Designing a nanobody against acetylglutamate kinase

A protein surface that mixes oily and charged side chains poses a double problem: a binder must cover the hydrophobic groups without stripping water from charges that then find no partner. Here the surface was a largely helical site on acetylglutamate kinase from Bacillota, and the binder was a nanobody with three binding loops, CDR1 to CDR3. All structures and binding outcomes below were computed predictions, not experimental measurements.

Target sequence: MYNSNYANENICYTYNQIQLINEFRKLWEQHIMWTRSFIISLVNDLGDLDPVTTRLLRNPTDFANSLRPFYGNEKAAKFEQLLKDHLLIASQLVTAAKKGDTQAVDSLRKKWYENADQIAMFLAQINPYWNQQTWQMMLYEHLKLVENEAVTRISGQYNENVSLFDSMEKQALAMADQMSYGIINQFYIQ

Starting nanobody: QVQLVESGGGPVEAGGSLRLSCAASGRIDESYSLAWFRQAPGKEREFLSVLNGFLNRTSIADSVKGRFTMSRDPAKITVYLQMNGLKPEDTAVYYCAAYDVYNTLEDVRNGEYLDWGQGTQVTVSS

In silico complex, binder last:
């Protein structure tokens, strides 16, 4: 059992709980790291764009594989598709932003936030510990950070671009912890 | 499953042009990749070009660069191979293939999500 250092809070996690927490932290970290790698390669026309894209697109499948033991094939496949759509819209938005096509960016941003709404709604439907409004707010913050990452990369604001990732990582790990805590509580993981 | 139907092949004289089509249907969307291959008699299948559906980018093999170009119809899942300056050595069966870019590298290497069309014959006379 690992103990928290927080005053007035005596939290002990089991090995199984820590493994689940670690698994989702890895998945969300890989999500933002491969997204960053993708944006860099896409914006700068790097020769590794194709393999970076393939690796990024494994991330929805990896999420689905981690969810499947708890939620079954149908629900895991639904989340996988929602996350694939999220990445497709992101790719289209960054491409439009690189071209300076502001009308396309505005249209794609609306689709992107609608996709986030669908993810939040789906998560709330399958786990009562996953609050829909909380997930919507977290996903909206995530989308805003990713768009700022793309914009700062395109405009050559590299110090701000690199600094943004610390914020994105903290935010992504908060989403990871919400996801794993919801599973721990719903399924009584001990 | 994905169904692929190639068309537009046939006989053509050296120096001539042909435009091949591949219409895709079934469980496929705009993020799928579509590729052209060819196989001459007694030879192994040769990669020619690919449209990466996720990135909406094309690439083409060096052996046919400058003579062949690939394009797509944005209104439907259809890709084209425009072949110019045809030579007798271009005589082959031309195949369309599809794969989901979302699949793992091992899945792609094993061919588990690679769907093939029936092929269309191109015969270039000298």
């Amino acid at each position: 059992m690992y103990n928290s250092n927080y005053a007035n809070e005596n939290i002990c996690y089991t090995y199984n709980q820590i493994q689940l927490i670690n698994e989702f932290r890895k998945l969300w970290e890989q999500h933002i790291m491969w997204t960053r790698s993708f944006i860099i390669s896409l914006v700068n026309d790097l020769g590794d764009l194709d393999p970076v894209t393939t690796r990024l697109l494994r991330n929805p499948t990896d999420f689905a594989n981690s969810l499947r033991p708890f939620y079954g094939n149908e629900k895991a496949a639904k989340f996988e598709q929602l996350l694939k759509d999220h990445l497709l819209i992101a790719s289209q938005l960054v491409t439009a932003a690189k071209k300076g096509d502001t009308q396309a960016v505005d249209s794609l941003r609306k689709k992107w936030y609608e996709n986030a709404d669908q993810i939040a709604m789906f998560l709330a439907q399958i786990n009562p510990y996953w609050n829909q409004q909380t997930w919507q707010m977290m996903l909206y913050e995530h989308l805003k950070l990713v768009e700022n990452e793309a914009v700062t990369r395109i405009s050559g604001q590299y110090n701000e671009n690199v600094s943004l990732f610390d914020s994105m990582e903290k935010q992504a790990l908060a989403m990871a912890d919400q996801m794993s805590y919801g599973i721990i509580n719903q399924f009584y993981i001990q | 499953q994905v169904q692929l139907v190639e068309s537009g092949g046939g006989p053509v004289e050296a120096g001539g042009s042909l435009r091949l089509s591949c219409a895709a249907s079934g469980r496929i969307d705009e993020s799928y990749s579509l590729a052209w291959f060819r196989q001459a008699p007694g030879k192994e299948r040769e990669f020619l070009s690919v449209l990466n559906g996720f990135l909406n980018r094309t690439s083409i093999a060096d052996s046919v660069k400058g003579r062949f170009t690939m394009s797509r119809d944005p209104a439907k899942i259809t890709v084209y191979l425009q072949m110019n300056g045809l030579k007798p050595e271009d005589t082959a069966v031309y195949y369309c293939a599809a794969y989901d870019v979302y699949n793992t590298l091992e899945d792609v290497r094993n061919g588990e999500y690679l769907d093939w069309g029936q092929g269309t014959q191109v015969t270039v006379s000298s």

Residues were numbered sequentially along each chain, not by an antibody scheme. Every mutation was made in the nanobody, and each trial was compared with the parent sequence, meaning the best design up to that point.

Trial 1. The mutations p.Glu30Gly in CDR1 and p.Asn56Gly in CDR2 removed two side chains whose contacts were unknown, since the starting nanobody could not be placed reliably on the target. Computed binding went down. The variant had no dependable placement either, so contacts could not explain the loss.

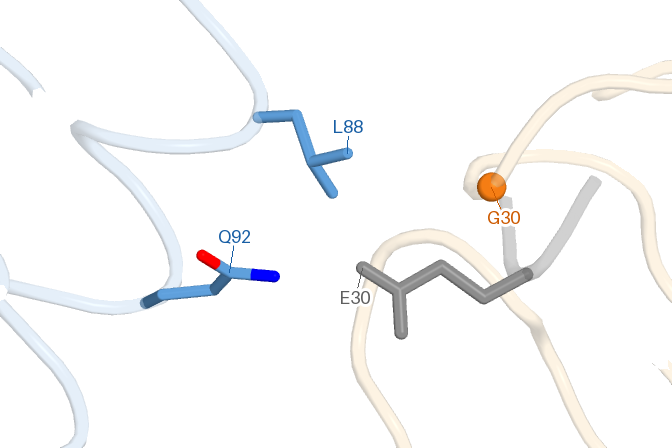
The p.Glu30Gly site near target Leu88 and Gln92, with the old side chain gray, the new one orange and target residues blue, as in all close-ups. Throughout, dashed lines are the polar contacts of just the one model drawn; only those that persist from model to model count as bonds in the text.

Trial 2. In CDR1, p.Ser31Lys replaced a short hydroxyl side chain, also without assignable contacts, with a long cationic one. Predicted binding was far stronger, and this became the parent sequence. The nanobody now took a well-defined position, with Lys31 forming a salt bridge to target Asp85. That charge pair probably helped to favor one orientation.

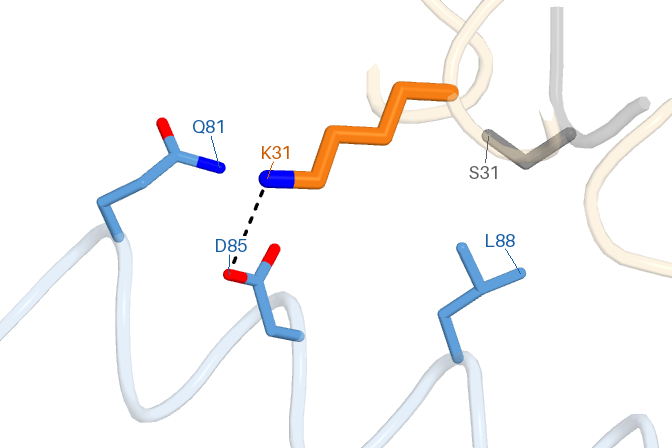
The p.Ser31Lys site with target Gln81, Asp85 and Leu88, the old binder overlaid on the new pose.

Trial 3. The mutation p.Phe54Tyr added a hydroxyl to a CDR2 ring that nestled among target Phe38, Thr53, Leu57, Leu87, Leu88 and Ser91, while the residue's backbone hydrogen-bonded to Ser91. The predicted loss was large. No reliable complex remained, which suggested that this mostly apolar pocket lacked the room or the polar partner for a buried hydroxyl.

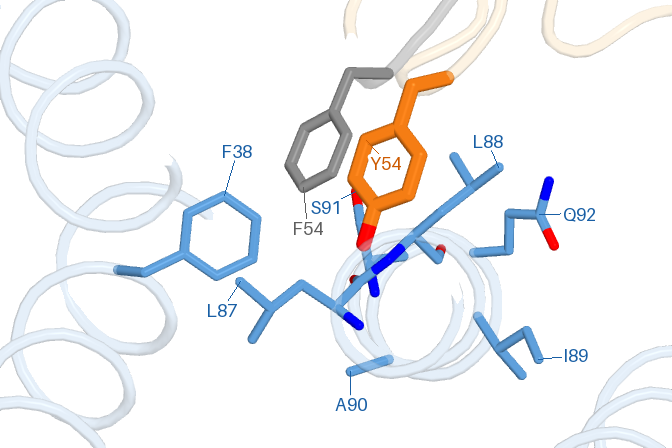
The p.Phe54Tyr variant overlaid on the parent's pose, near target Phe38, Leu87, Leu88 and Ser91.

Trial 4. This trial combined p.Gly53Val, p.Leu55Trp and p.Arg57Trp in CDR2 with p.Thr104Asn in CDR3. Gly53 had grazed target Leu88, and Thr104 target Thr54. Leu55 had rested on target Phe38 and Leu49, while Arg57 paired with target Asp45 near the like charge of target Lys98. Computed binding fell sharply, and the placement became uncertain. Added bulk around the binder's Phe54 may have crowded the interface, but no single mutation could be blamed.

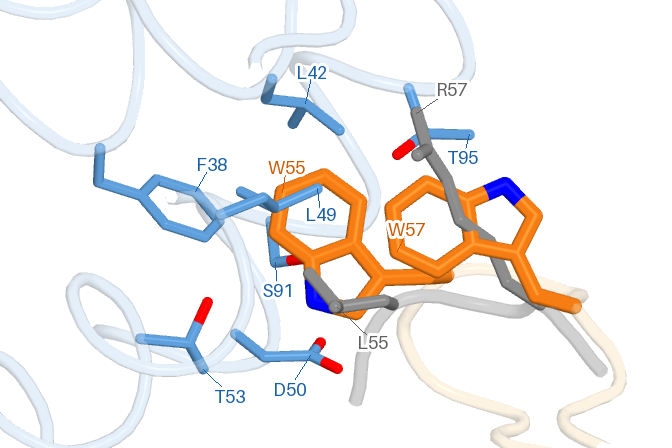
The p.Leu55Trp and p.Arg57Trp side chains overlaid on the parent's pose, near target Phe38, Leu42 and Leu49.

Trial 5. Two charges were reversed: p.Lys31Glu at the bridge to target Asp85, and p.Glu106Arg at a CDR3 position with no lasting contact. Together they were predicted to weaken binding greatly. The nanobody lost its defined position, plausibly because Glu31 repelled the target aspartate, although the second mutation may have contributed.

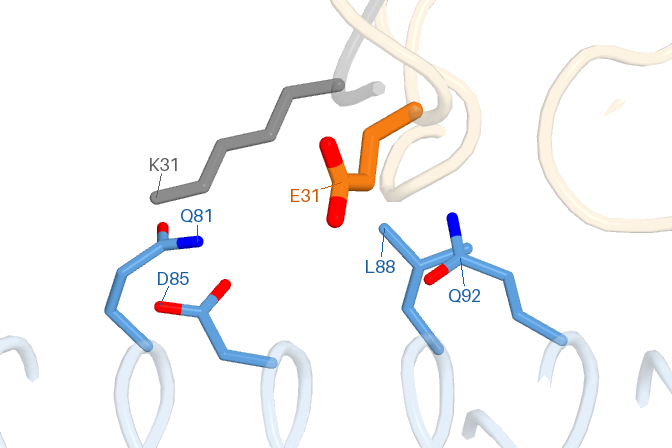
The p.Lys31Glu site overlaid on the parent's pose, near target Gln81, Asp85 and Leu88.

Trial 6. CDR1 received p.Glu30Gly, p.Lys31Arg and p.Leu34Met, and CDR3 received p.Leu105Tyr. Glu30 and Lys31 had formed salt bridges to target Lys111 and Asp85, respectively; Leu34 had no regular partner, and Leu105 brushed target Asp50. Predicted binding was weaker. Arg31 kept the Asp85 bridge, but Gly30, Met34 and Tyr105 made no consistent contact. Losing the Lys111 pairing was one likely cost.

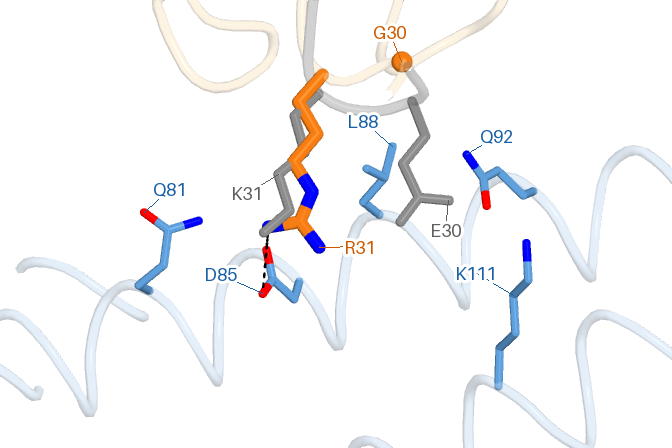
The p.Lys31Arg and p.Glu30Gly sites with target Asp85, Gln92 and Lys111.

Trial 7. With p.Thr104Asp, a carboxylate replaced a side chain that only just reached target Thr54. Computed binding was essentially unchanged, and the parent sequence stayed. Asp104 lay against Thr54 and hydrogen-bonded to it, and binder Arg109 gained a salt bridge to target Asp50. The cost of removing water from these groups may have cancelled the benefit of pairing them.

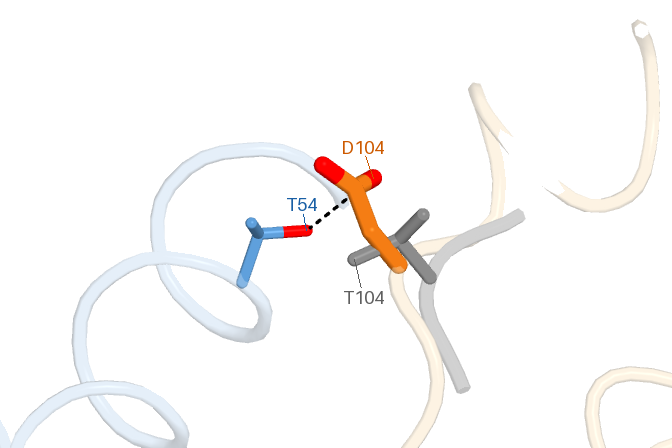
The p.Thr104Asp site beside target Thr54.

Trial 8. The mutation p.Leu105Ala trimmed the CDR3 leucine that lightly touched target Asp50. The result was a predicted loss. Ala105 made no persistent contact, though so faint an interaction hardly explained the outcome. The leucine might also have supported the shape of its own loop.

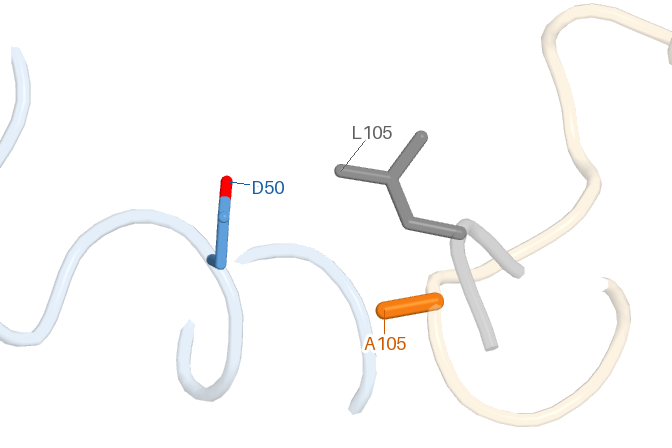
The p.Leu105Ala site beside target Asp50.

Trial 9. In CDR3, p.Tyr102Arg replaced a ring that leaned on target Lys84 and Leu88 and hydrogen-bonded to target Asp85. Computed binding went down steeply, leaving no trustworthy arrangement. Although arginine could in principle pair with Asp85, it probably could not reproduce the ring's packing, and it would have brought positive charge close to Lys84.

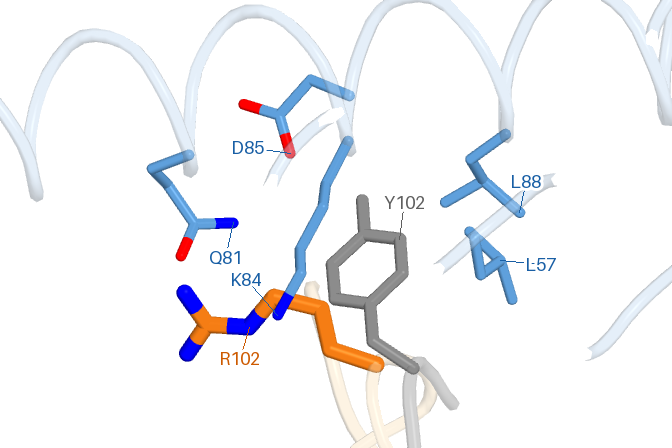
The p.Tyr102Arg variant overlaid on the parent's pose, near target Lys84, Asp85 and Leu88.

Trial 10. The mutations were p.Asn52Ile, p.Leu55Tyr and p.Arg57Lys in CDR2, plus p.Leu105Ile. Asn52 and Leu105 had skimmed target Asp50, Leu55 had covered target Phe38 and Leu49, and Arg57 had bridged to target Asp45. Predicted binding was much weaker, and no new contacts could be assigned. An oily side chain beside Asp50 or a large ring at position 55 could have been responsible, among other possibilities.

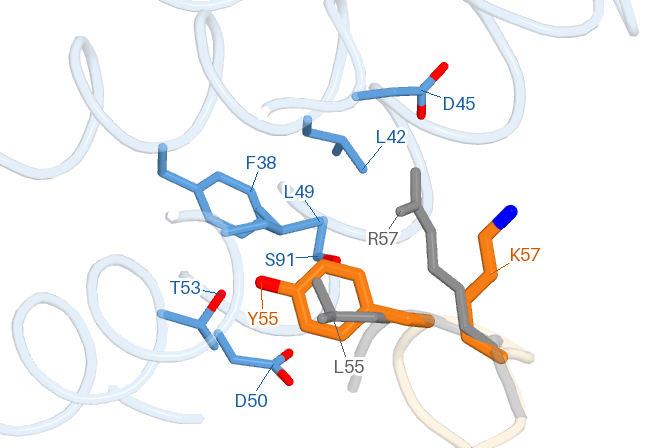
The p.Leu55Tyr and p.Arg57Lys side chains overlaid on the parent's pose, near target Phe38, Asp45 and Leu49.

Trial 11. Here p.Glu30Asp and p.Lys31Gly altered the partners of target Lys111 and Asp85, p.Val101Phe enlarged a CDR3 residue resting on target Leu88, and p.Leu105Asn changed the light contact with target Asp50. Computed binding went down. Both salt bridges vanished: Asp30 only grazed target Leu88 and Gln92, and Gly31 only Leu88. Phe101 and Asn105 had no stable contacts. Binder Tyr102 lost its Asp85 hydrogen bond but reached target Leu57, and binder Asp29 came near the like charge of Asp85. Poorer charge matching was a likely cause, although a defined complex survived without Lys31.

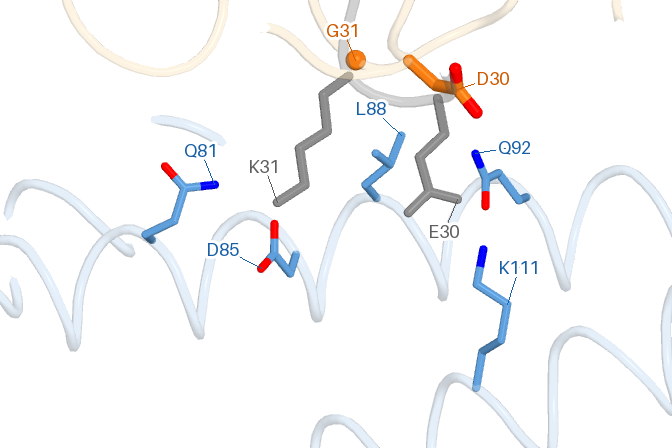
The p.Glu30Asp and p.Lys31Gly sites with target Asp85, Leu88, Gln92 and Lys111.

Trial 12. This trial joined p.Glu30Met, p.Phe54Asp, p.Leu55Arg and p.Leu105Phe. On the target, the old residues had respectively paired with Lys111, filled the apolar pocket, covered Phe38 and Leu49, and brushed Asp50. A large predicted loss followed, with no reliable placement. Putting two charges against hydrophobic surface was the likeliest reason, though neither was tested alone.

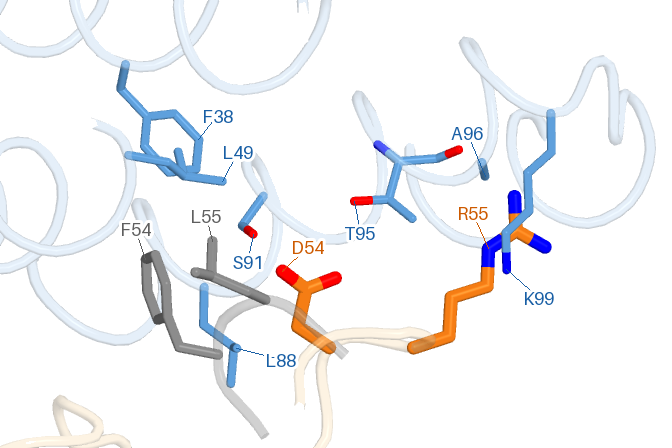
The p.Phe54Asp and p.Leu55Arg side chains overlaid on the parent's pose, near target Phe38, Leu49 and Leu88.

Trial 13. In CDR3, p.Tyr102Val changed the residue that engaged target Lys84, Asp85 and Leu88, and p.Thr104Ile the one that skimmed target Thr54. The pair was predicted to weaken binding severely. The complex was no longer well defined. As in trial 9, removing the tyrosine probably mattered, since valine offered neither its reach nor its hydroxyl.

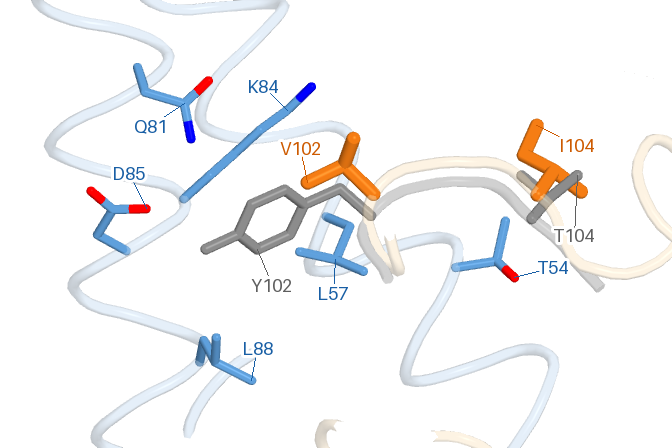
The p.Tyr102Val and p.Thr104Ile side chains overlaid on the parent's pose, near target Thr54, Lys84, Asp85 and Leu88.

Trial 14. The mutations p.Glu30Asp, p.Leu55Thr, p.Thr104Asp and p.Arg109Lys spanned all three loops. Glu30 had paired with target Lys111, Leu55 had covered target Phe38 and Leu49, Thr104 had grazed target Thr54, and Arg109 had no regular partner. Computed binding went up, and all four entered the parent sequence. Asp30 held Lys111 and added a hydrogen bond to target Gln92, Thr55 kept both of the leucine's partners, Asp104 settled against Thr54, and Lys109 bridged to target Asp50. Binder Asn52 also hydrogen-bonded to Asp50. Binder Arg57 left target Asp45 and Lys98 to lie on Leu49 and hydrogen-bond to the backbone of target Leu46. The richer polar network probably helped, but credit belonged to the combination: Asp104 alone had been neutral, and Asp30 had missed Lys111 in trial 11.

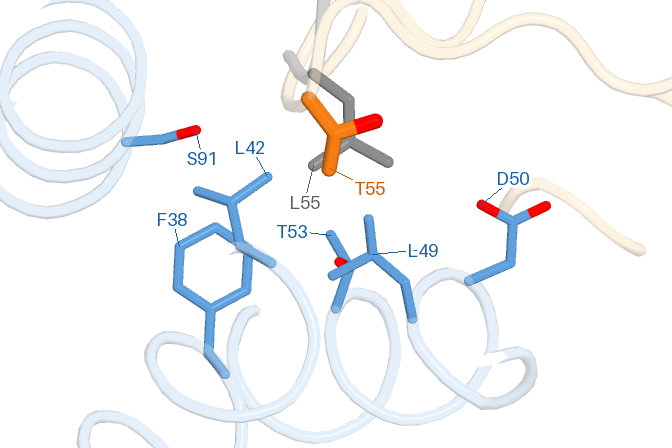
The p.Leu55Thr site with target Phe38, Leu49 and Asp50.

Trial 15. The reversion p.Asp30Glu came with p.Leu105Ala, p.Asp107Ser and p.Gly111Glu in CDR3. Asp30 had engaged target Gln92 and Lys111, Leu105 by now lay against target Asp50, and the other two had no lasting contacts. Predicted binding was weaker. Glu30 merely brushed Gln92, and Ala105 target Thr54. Binder Asn52 lost its Asp50 hydrogen bond, and binder Thr55 shifted from target Phe38 to Thr53. Shortening Leu105 probably contributed, given trial 8, as may the lost bonds at position 30.

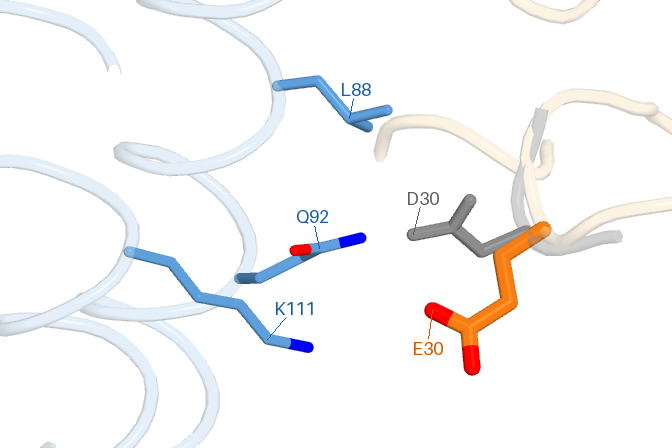
The p.Asp30Glu site with target Leu88, Gln92 and Lys111.

Trial 16. In CDR2, p.Asn52Thr changed a hydrogen-bond partner of target Asp50, and p.Arg57Lys changed the residue that lay on target Leu49 and bonded to the target's Leu46 backbone. Computed binding dropped a long way, and the placement became uncertain. Polarity and charge were conserved, so the geometry of the amide, the guanidinium or both probably mattered.

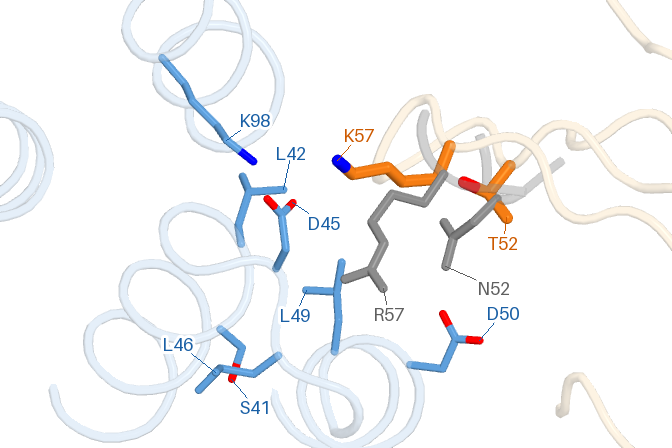
The p.Arg57Lys and p.Asn52Thr sites with target Asp45, Leu46, Leu49 and Asp50.

Trial 17. The CDR2 mutations p.Thr55His and p.Thr58Ile replaced one threonine that touched target Phe38 and Leu49 and another with no consistent contact. They gave a predicted gain, and both were kept. His55 retained those partners, reached target Thr53 and hydrogen-bonded to target Asp50, as binder Ser59 now did too. Ile58 still had no regular partner. A compact, polar ring seemed to suit this boundary between oily and acidic surface, though an indirect effect of Ile58 remained possible.

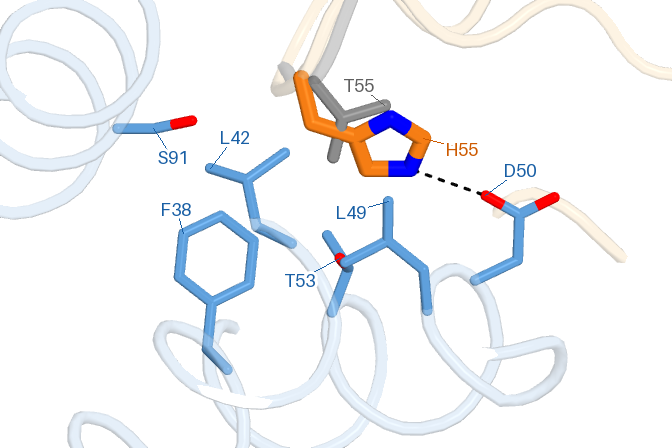
The p.Thr55His site with target Phe38, Leu49, Asp50 and Thr53.

The design from trial 17 was the best overall, with a confidently modelled interface and far stronger predicted binding than the start. It carried p.Glu30Asp, p.Ser31Lys, p.Leu55His, p.Thr58Ile, p.Thr104Asp and p.Arg109Lys.

Final nanobody: QVQLVESGGGPVEAGGSLRLSCAASGRIDDKYSLAWFRQAPGKEREFLSVLNGFHNRISIADSVKGRFTMSRDPAKITVYLQMNGLKPEDTAVYYCAAYDVYNDLEDVKNGEYLDWGQGTQVTVSS

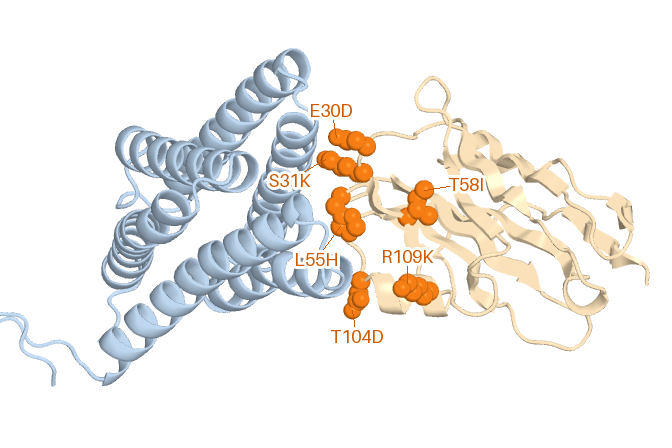
The whole final complex, with the target pale blue, the binder pale orange and side chains that differ from the start as orange spheres.

The predictions favored two aromatic anchors on the binder: Phe54 in the pocket lined by target Phe38, Leu57, Leu87 and Leu88, and Tyr102 across target Lys84, Asp85 and Leu88, with Val101 alongside. Around them, they favored complementary charges, most clearly lysine at binder position 31 facing target Asp85, and also an acid at position 30 facing target Lys111. The best design surrounded target Asp50 with hydrogen bonds from Asn52, His55 and Ser59 and packing from Leu105, and kept Arg57 against the target loop bearing Asp45 and Leu46. Single mutations argued against adding a hydroxyl to Phe54, putting arginine at 102 or shortening Leu105. Less certainly, because the mutations came in groups, the predictions also disfavored an acid at 31 or 54, tryptophan, tyrosine or arginine at 55, and even conservative replacements at 52 and 57.